# Fitting a minibinder to a Microviridae nonstructural protein

The binding site on this nonstructural protein, from an unclassified Microviridae virus, poses a problem of mixed chemistry. Aromatic and aliphatic side chains, which favor burial, lie near charged groups and backbone atoms that need polar partners when water is displaced. A binder has to accommodate both, and the candidate here is a helical minibinder of 87 residues. All structures and binding outcomes described here are computed predictions, not measurements.

Target sequence, possibly one domain of the protein: MMLKMFSIRDSKAEVYYSPFFAKSHGEAERNFRELTNDQKSTVSKYPEDFDLYYLGTYDDSTGKLAPVDTPQHLMKAVNVVNQKPTSLEQ

Starting binder: SENEITPASLRKAQALARRVRAGERLSPEDEIVFGALFTLAFLSHEDAGGSRETFRSDPEFSEIIAAMRDLMARDPRNVPYRIIVGN

The two are predicted to dock like this:
Amino acid sequence: MMLKMFSIRDSKAEVYYSPFFAKSHGEAERNFRELTNDQKSTVSKYPEDFDLYYLGTYDDSTGKLAPVDTPQHLMKAVNVVNQKPTSLEQ
Amino acid sequence: SENEITPASLRKAQALARRVRAGERLSPEDEIVFGALFTLAFLSHEDAGGSRETFRSDPEFSEIIAAMRDLMARDPRNVPYRIIVGN
């Protein structure tokens, strides 16, 4: 099976976070939205600092990693927040 | 079409997990492989009718889950795996 590989970039720290995987761009984008709205994640606390990138593919049948030439920007965390940040609820 | 993790791939994920659990810092390549195999284990579980909740409590996956929690505790940059692992 071919897994797509993604990363979240922290623009404040100027680093790409550890890669993670999904079956499709849509699944990764949904997971990123969920993470952005998870009160326990750093992404939810500073959404202006985080962006989702596509990095390439991993084929689990061969072990082959096929990165794209340049990480491809997909979305900004601030654009997928369900509502404006407010006082902590819990 | 086949999201099923093979026994060999699961054994590889478990071997990497044991190195993490022992305190080893995996190479970047090995950490990528662990992340991929961890994700495949979860997708295989979902395809079999499982959920995040049943994955987190399944003894078959306990070692790789514990290892992923260790990685997340050591480096908050592993935060994307919270979607699967929770806290």

At the start, binder helix 2 lies across target M1, P19, F21 and Y58. Binder helix 5 and the loop before it cover target Y17, S18, F20 and L35, while binder R52 and R82 form salt bridges with target E34 and D38, respectively. Every substitution is made in the binder, and each variant is compared with the parent sequence, meaning the best design up to that point.

## Variant 1: G35W and N87Q

Two changes are made to the binder: G35W and N87Q. The predicted outcome for binding is a decline. In helix 2, tryptophan rests against target F21, which glycine only grazes. At the C-terminus, glutamine gives up a faint contact with target K40. Adding an aromatic contact does not guarantee a gain, although either substitution could be responsible here. Neither is kept.

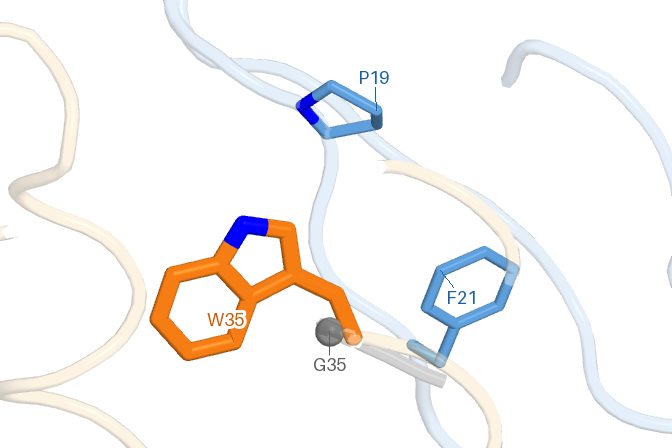
G35W beside target P19 and F21, with the old side chain in gray, the new one in orange and target residues in blue. These views use one predicted model apiece and draw its polar contacts as dashes; the text counts only contacts that most of the models share.

## Variant 2: R77I and R82K

With R77I and R82K, the binder is predicted to bind less tightly. In the binder's loop, R77 lies against target V15 and Y17 and makes a backbone hydrogen bond with target S18. Isoleucine retains only the Y17 contact, perhaps because its branched shape fits poorly. In helix 5, K82 preserves the salt bridge to target D38, but V79 leaves target Y17. The parent sequence stays.

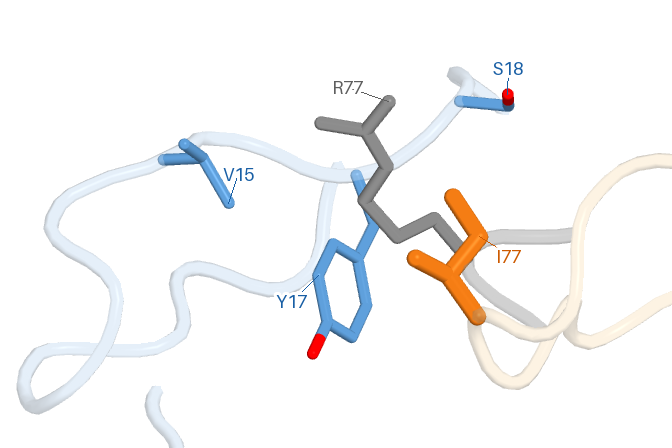
R77I with target V15, Y17 and S18.

## Variant 3: L43M, D47T and R77Y

The modelled interaction of the L43M, D47T and R77Y variant loses strength against the parent sequence. In helix 2, M43 reaches target M1 and L3 as well as K23, and position 47 still has no stable partner. Y77 preserves the loop's contacts. Binder R82, however, loses its salt bridge to target D38, which may outweigh the added nonpolar contact. The variant is dropped.

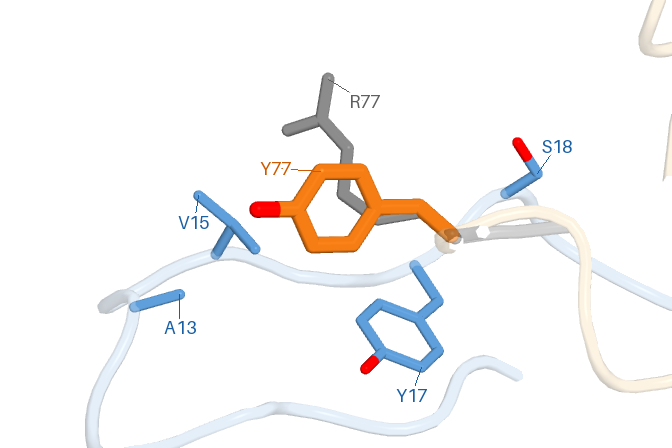
R77Y with target A13, V15, Y17 and S18.

## Variant 4: Y81F and R82F

Helix 5 receives Y81F and R82F, and the computed outcome for binding is a decline. F81 still meets target F20 but lacks the hydroxyl that bonds to the backbone of target P19. F82 touches target L35 and K40 but cannot form the salt bridge with D38. The nonpolar contact probably fails to repay these polar losses, and neither substitution is retained.

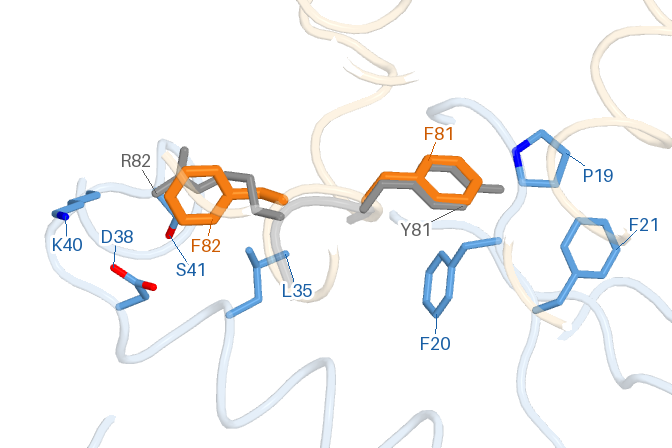
Y81F and R82F with target residues including P19, F20, L35, D38 and K40.

## Variant 5: T39S and I83R

With T39S and I83R, the binder is expected to bind far less tightly. S39 in helix 2 still contacts target F21. In helix 5, I83 nestles against target N31, E34 and L35, whereas arginine offers only a salt bridge to E34. The backbone bond from binder R77 to target S18 also disappears. A charge pair seems a poor exchange for that close fit, though T39S may contribute. Both are discarded.

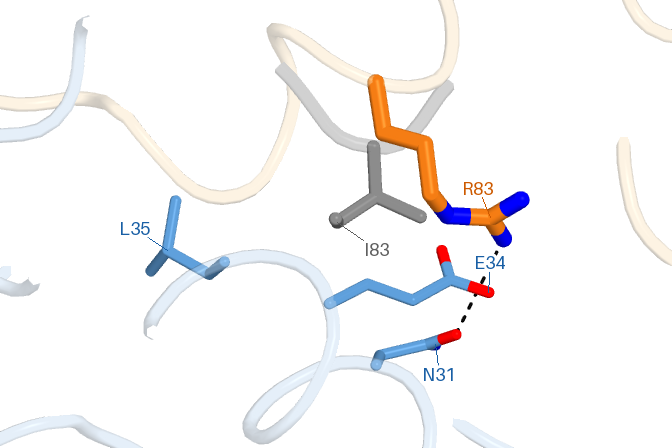
I83R with target N31, E34 and L35.

## Variant 6: I32L and R77S

The I32L and R77S variant makes a weaker predicted interaction than the parent sequence. L32 in helix 2 reaches target F21 in addition to P19. The short serine holds target Y17 but loses V15 and the backbone bond to S18, and binder V79 also leaves Y17. These losses echo variant 2, suggesting that the loop is the trouble. The parent sequence is unchanged.

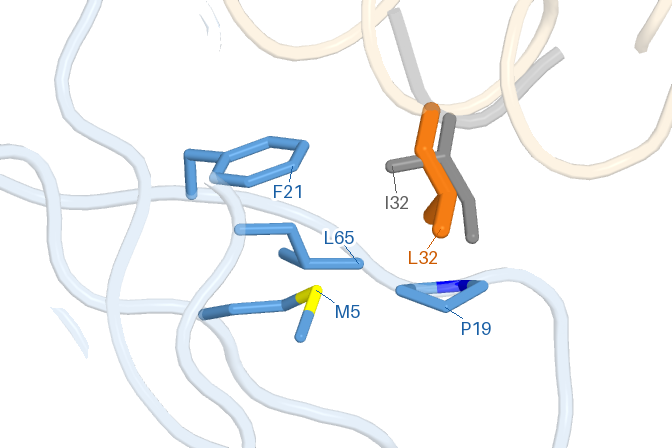
I32L with target M5, P19, F21 and L65.

## Variant 7: N3D

A single change is made to the binder: N3D. The predicted outcome for binding is an improvement. This residue in the N-terminal loop keeps its contact with target M1 and gains a salt bridge to target K23. Aspartate is nearly the same shape as asparagine, so it likely adds a complementary charge without disturbing the fit. N3D enters the parent sequence.

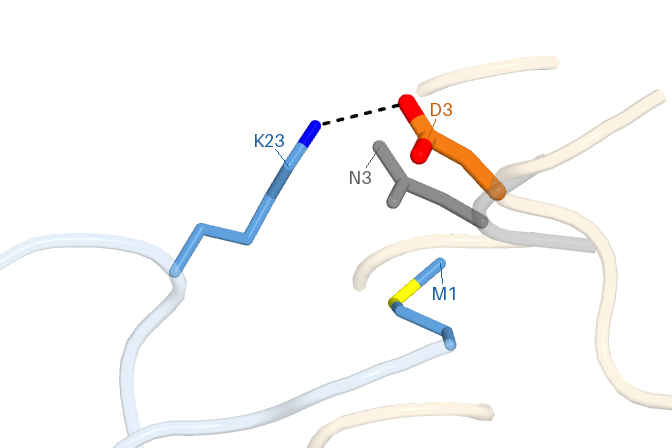
N3D with target M1 and K23.

## Variant 8: F42Y

With F42Y, the binder is predicted to bind much less tightly. Neither ring at this helix 2 position makes lasting contact with the target. Elsewhere, helix 5 gains contacts, but binder T39 and L40 leave target L3, and R77 loses its backbone bond to target S18. The added hydroxyl may alter how the binder sits, though no direct contact explains the result. F42 stays.

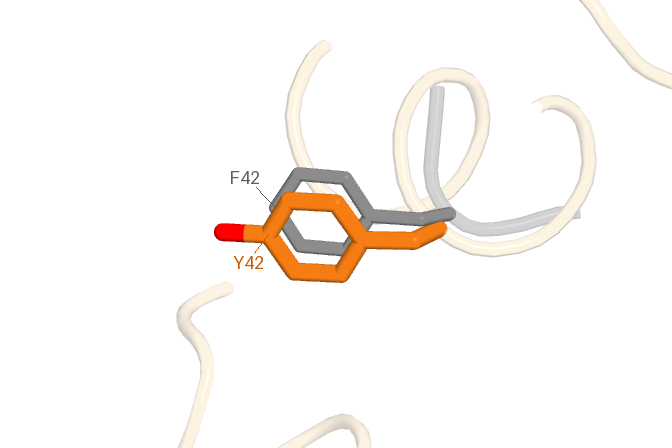
F42Y, with no target residue close enough to be drawn.

## Variant 9: L40I and E46R

The modelled interaction of the L40I and E46R variant gains strength over the parent sequence. Both positions are in helix 2. I40 touches target M1, L3 and D60, as leucine does. R46 forms a salt bridge with target E27, where glutamate has no partner and may be repelled. Binder S9 also gains a hydrogen bond to target D60. The charge reversal is a plausible cause but is not tested alone, and both substitutions are carried forward.

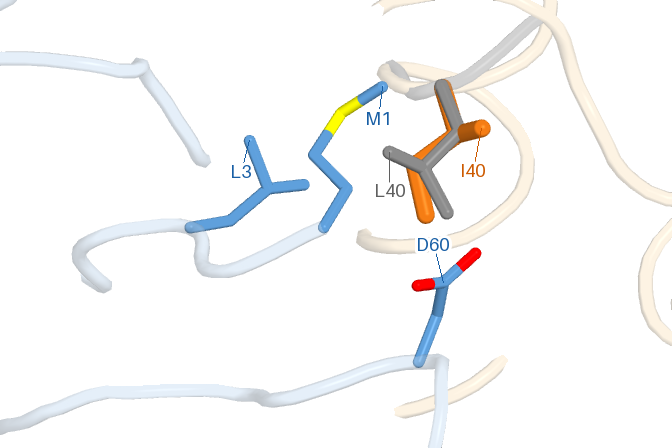
L40I with target M1, L3 and D60.

## Variant 10: N78V and V79I

The binder takes on N78V and V79I, and predicted binding declines. In the loop, valine only brushes target S18, a polar neighbor against which asparagine sits closely. In helix 5, I79 keeps target Y17 but trades F20 for L35. Binder Y81 and R82 gain contacts, while S9, I32 and V33 lose theirs with target D60, L65 and Y58, respectively. One patch may be gaining at another's expense. The variant is set aside.

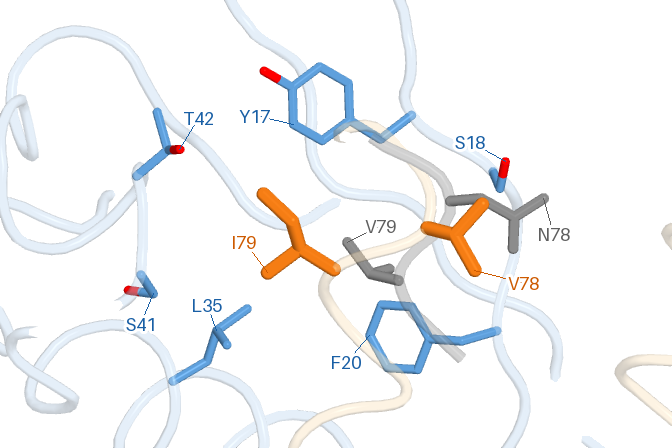
N78V and V79I with target residues including Y17, S18, F20 and L35.

## Variant 11: K12R

With K12R, the binder is expected to bind about as tightly as before. Lysine in helix 1 has no stable target partner, while arginine reaches target Y58 with a hydrogen bond. That bond may only just repay the cost of shedding water and ordering a flexible side chain. The parent sequence keeps K12.

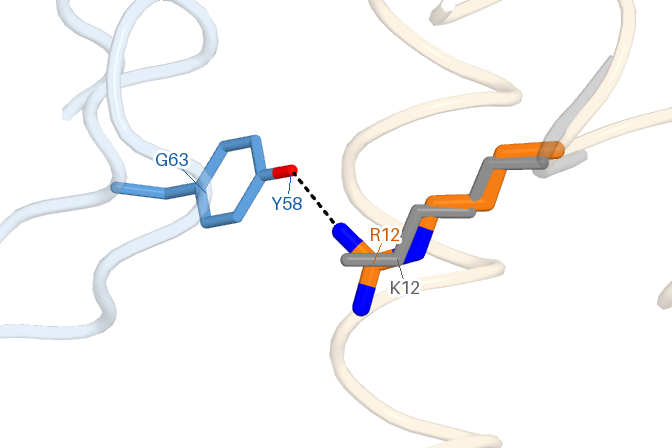
K12R with target Y58 and G63.

## Variant 12: R46H and V79G

The computed interaction of the R46H and V79G variant loses a great deal of strength. Histidine, shorter and mostly neutral, gives up the salt bridge to target E27. Glycine removes the side chain lying against target Y17 and F20 and only skims L35. Binder P80 picks up target I8, Y17 and L35, apparently without making up the difference. Either loss could dominate, and both substitutions are dropped.

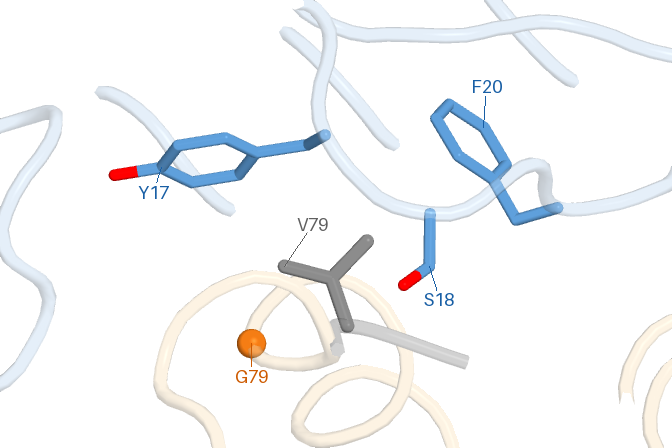
V79G with target Y17, S18 and F20.

## Variant 13: D3L, E29R and R46K

Three changes are made: D3L, E29R and R46K. The predicted outcome for binding is a steep decline. Binder L3 still touches target M1 and K23 but has no charge for a salt bridge. K46 is positive yet fails to hold target E27, suggesting that arginine's reach and geometry matter. A new hydrogen bond from R29, in helix 2, to the backbone of target G63 does not rescue the variant, which is discarded.

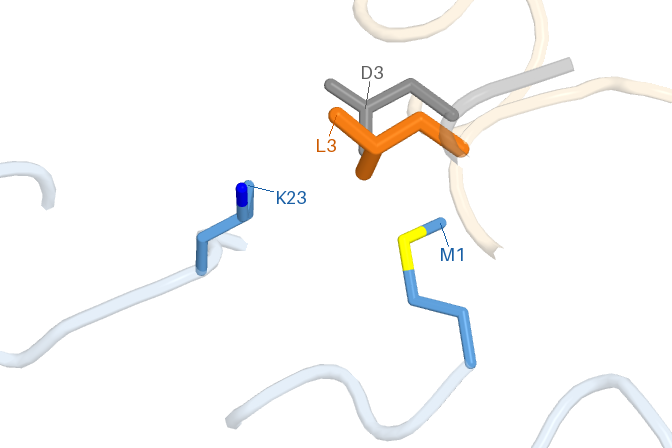
D3L with target M1 and K23.

## Variant 14: I32T and N78V

With I32T and N78V, the binder is modelled as binding less tightly. T32 keeps target P19 and L65 and adds F21, while V78 again slips away from target S18. Binder S9 and V33 lose target D60 and Y58, respectively. N78V is shared with variant 10, which makes it a suspect without isolating it. The parent sequence stands.

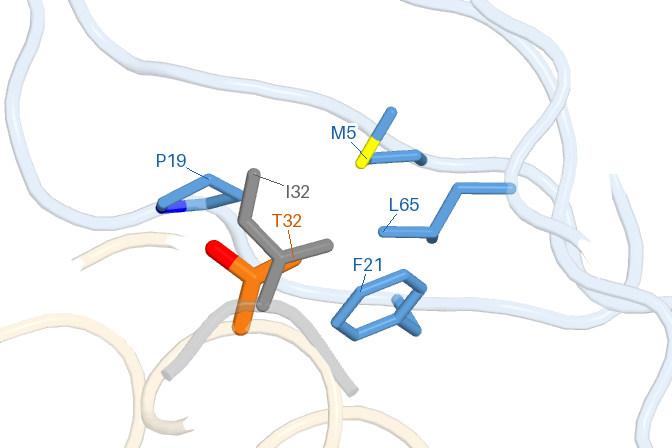
I32T with target M5, P19, F21 and L65.

## Variant 15: K12R, I32T and V79I

The predicted interaction of the K12R, I32T and V79I variant gains strength over the parent sequence. R12 hydrogen bonds to target Y58 and the backbone of G63, T32 adds target F21, and the larger I79 reaches target I8 while keeping Y17 and F20. Binder V33 and I40 also gain target L65 and Y58, respectively.

K12R alone makes little difference, and the other two fare worse in variants containing N78V. They may cooperate here, or N78V may have masked a benefit. All three join the parent sequence.

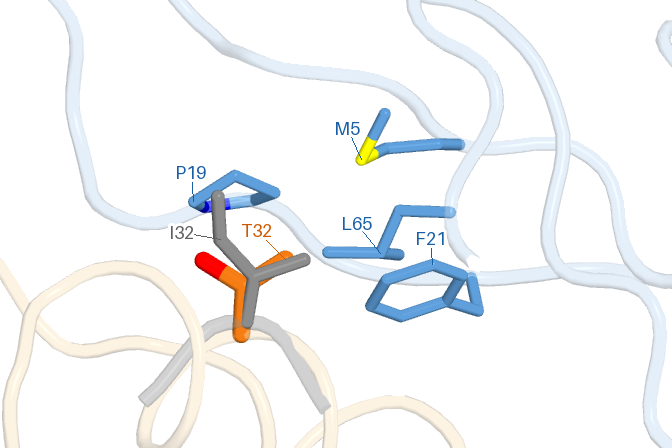
I32T among target M5, P19, F21 and L65.

## Variant 16: E2H

The N-terminal loop receives E2H, and the computed outcome for binding is a large decline. Both side chains merely graze target M1, so local contacts do not explain it. Farther away, binder S9 and R12 lose their hydrogen bonds to target D60 and Y58, and T32 leaves target P19, which hints at a shift of the whole binder. E2 is retained.

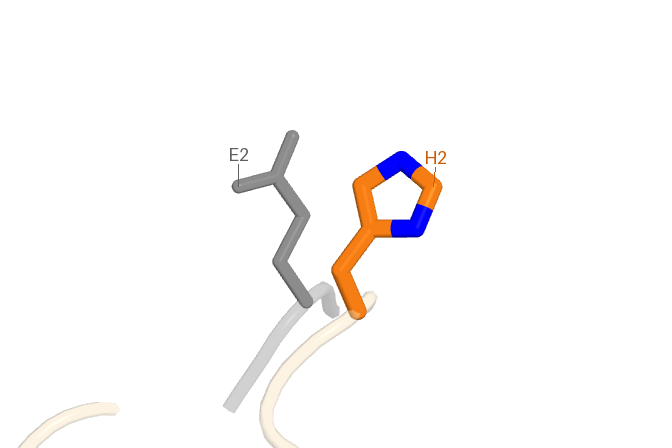
E2H, with no target residue near enough to be shown.

## Variant 17: A36F

With A36F, the binder is predicted to hold the target less tightly. Alanine in helix 2 sits against target F21 and Y58, and phenylalanine reaches L3 and D60 as well. However, binder R12 loses its hydrogen bond to target Y58, V33 leaves that same ring, and T32 leaves target L65. The bulky side chain probably props apart surfaces that alanine allows to meet. A36 stays.

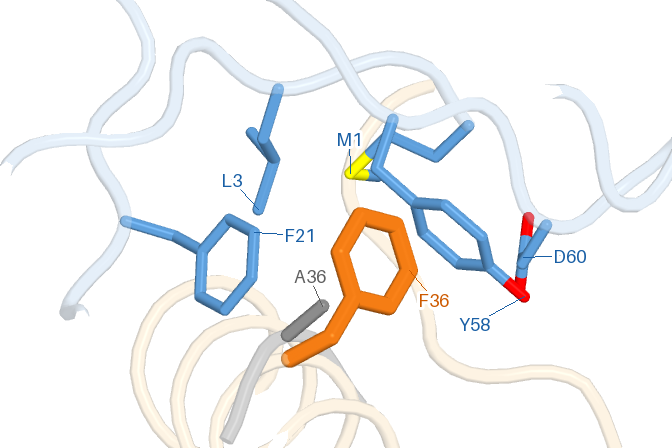
A36F with target M1, L3, F21, Y58 and D60.

## Variant 18: G35Q, R46E and N78H

The modelled interaction of the G35Q, R46E and N78H variant is far weaker than that of the parent sequence. Q35 only skims target S18, P19 and F21, while H78 hydrogen bonds to S18. E46 forfeits the salt bridge and may repel target E27, a likely contributor given variants 12 and 13. Binder S9 and R12 also lose their bonds to target D60 and Y58. None of the three is kept.

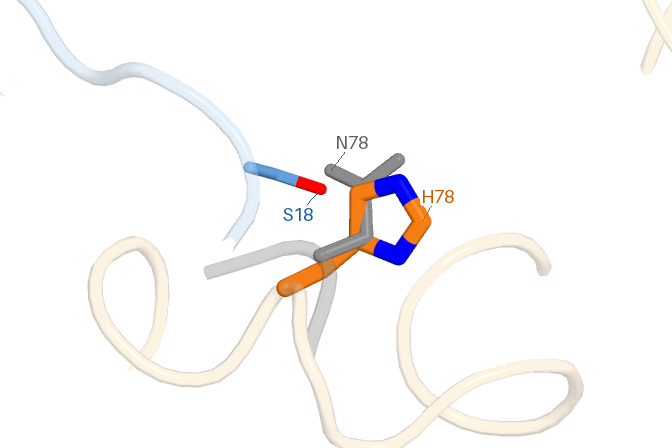
N78H with target S18.

## The final design and what the target favors

The best design is variant 15, which carries N3D, K12R, I32T, L40I, E46R and V79I. It is predicted to bind far better than the starting binder, and its interface is modelled with confidence.

Final binder: SEDEITPASLRRAQALARRVRAGERLSPEDETVFGALFTIAFLSHRDAGGSRETFRSDPEFSEIIAAMRDLMARDPRNIPYRIIVGN

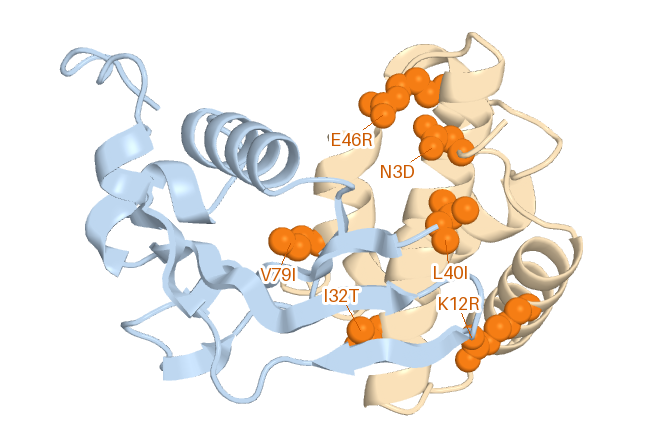
The whole final complex, with the target in pale blue, the binder in pale orange and side chains that differ from the start as orange spheres.

The predictions favor compact side chains along binder helix 2, where T32, V33, A36, T39 and I40 cover the largely nonpolar target surface around L3, F21, Y58 and L65. On the other patch, binder I79, P80 and I83 supply nonpolar bulk around target I8, Y17, F20 and N31. The preceding loop does best with R77 and N78 beside target S18, although their replacements are only seen alongside other substitutions.

Around these patches, the predictions favor matched charges: aspartate at binder position 3 for target K23, and arginine at 46 for target E27. Binder R52 maintains its salt bridge with target E34, and S9 and R12 provide hydrogen bonds to target D60, Y58 and G63.

The predictions disfavor a large ring at binder position 36, along with variants that put glycine at 79, arginine at 83 or valine at 78, or that break the charge pairs at 3 and 46. Binder E2 and F42 are best preserved despite having little or no contact with the target. On this surface, a new contact is most promising when the existing ones survive it.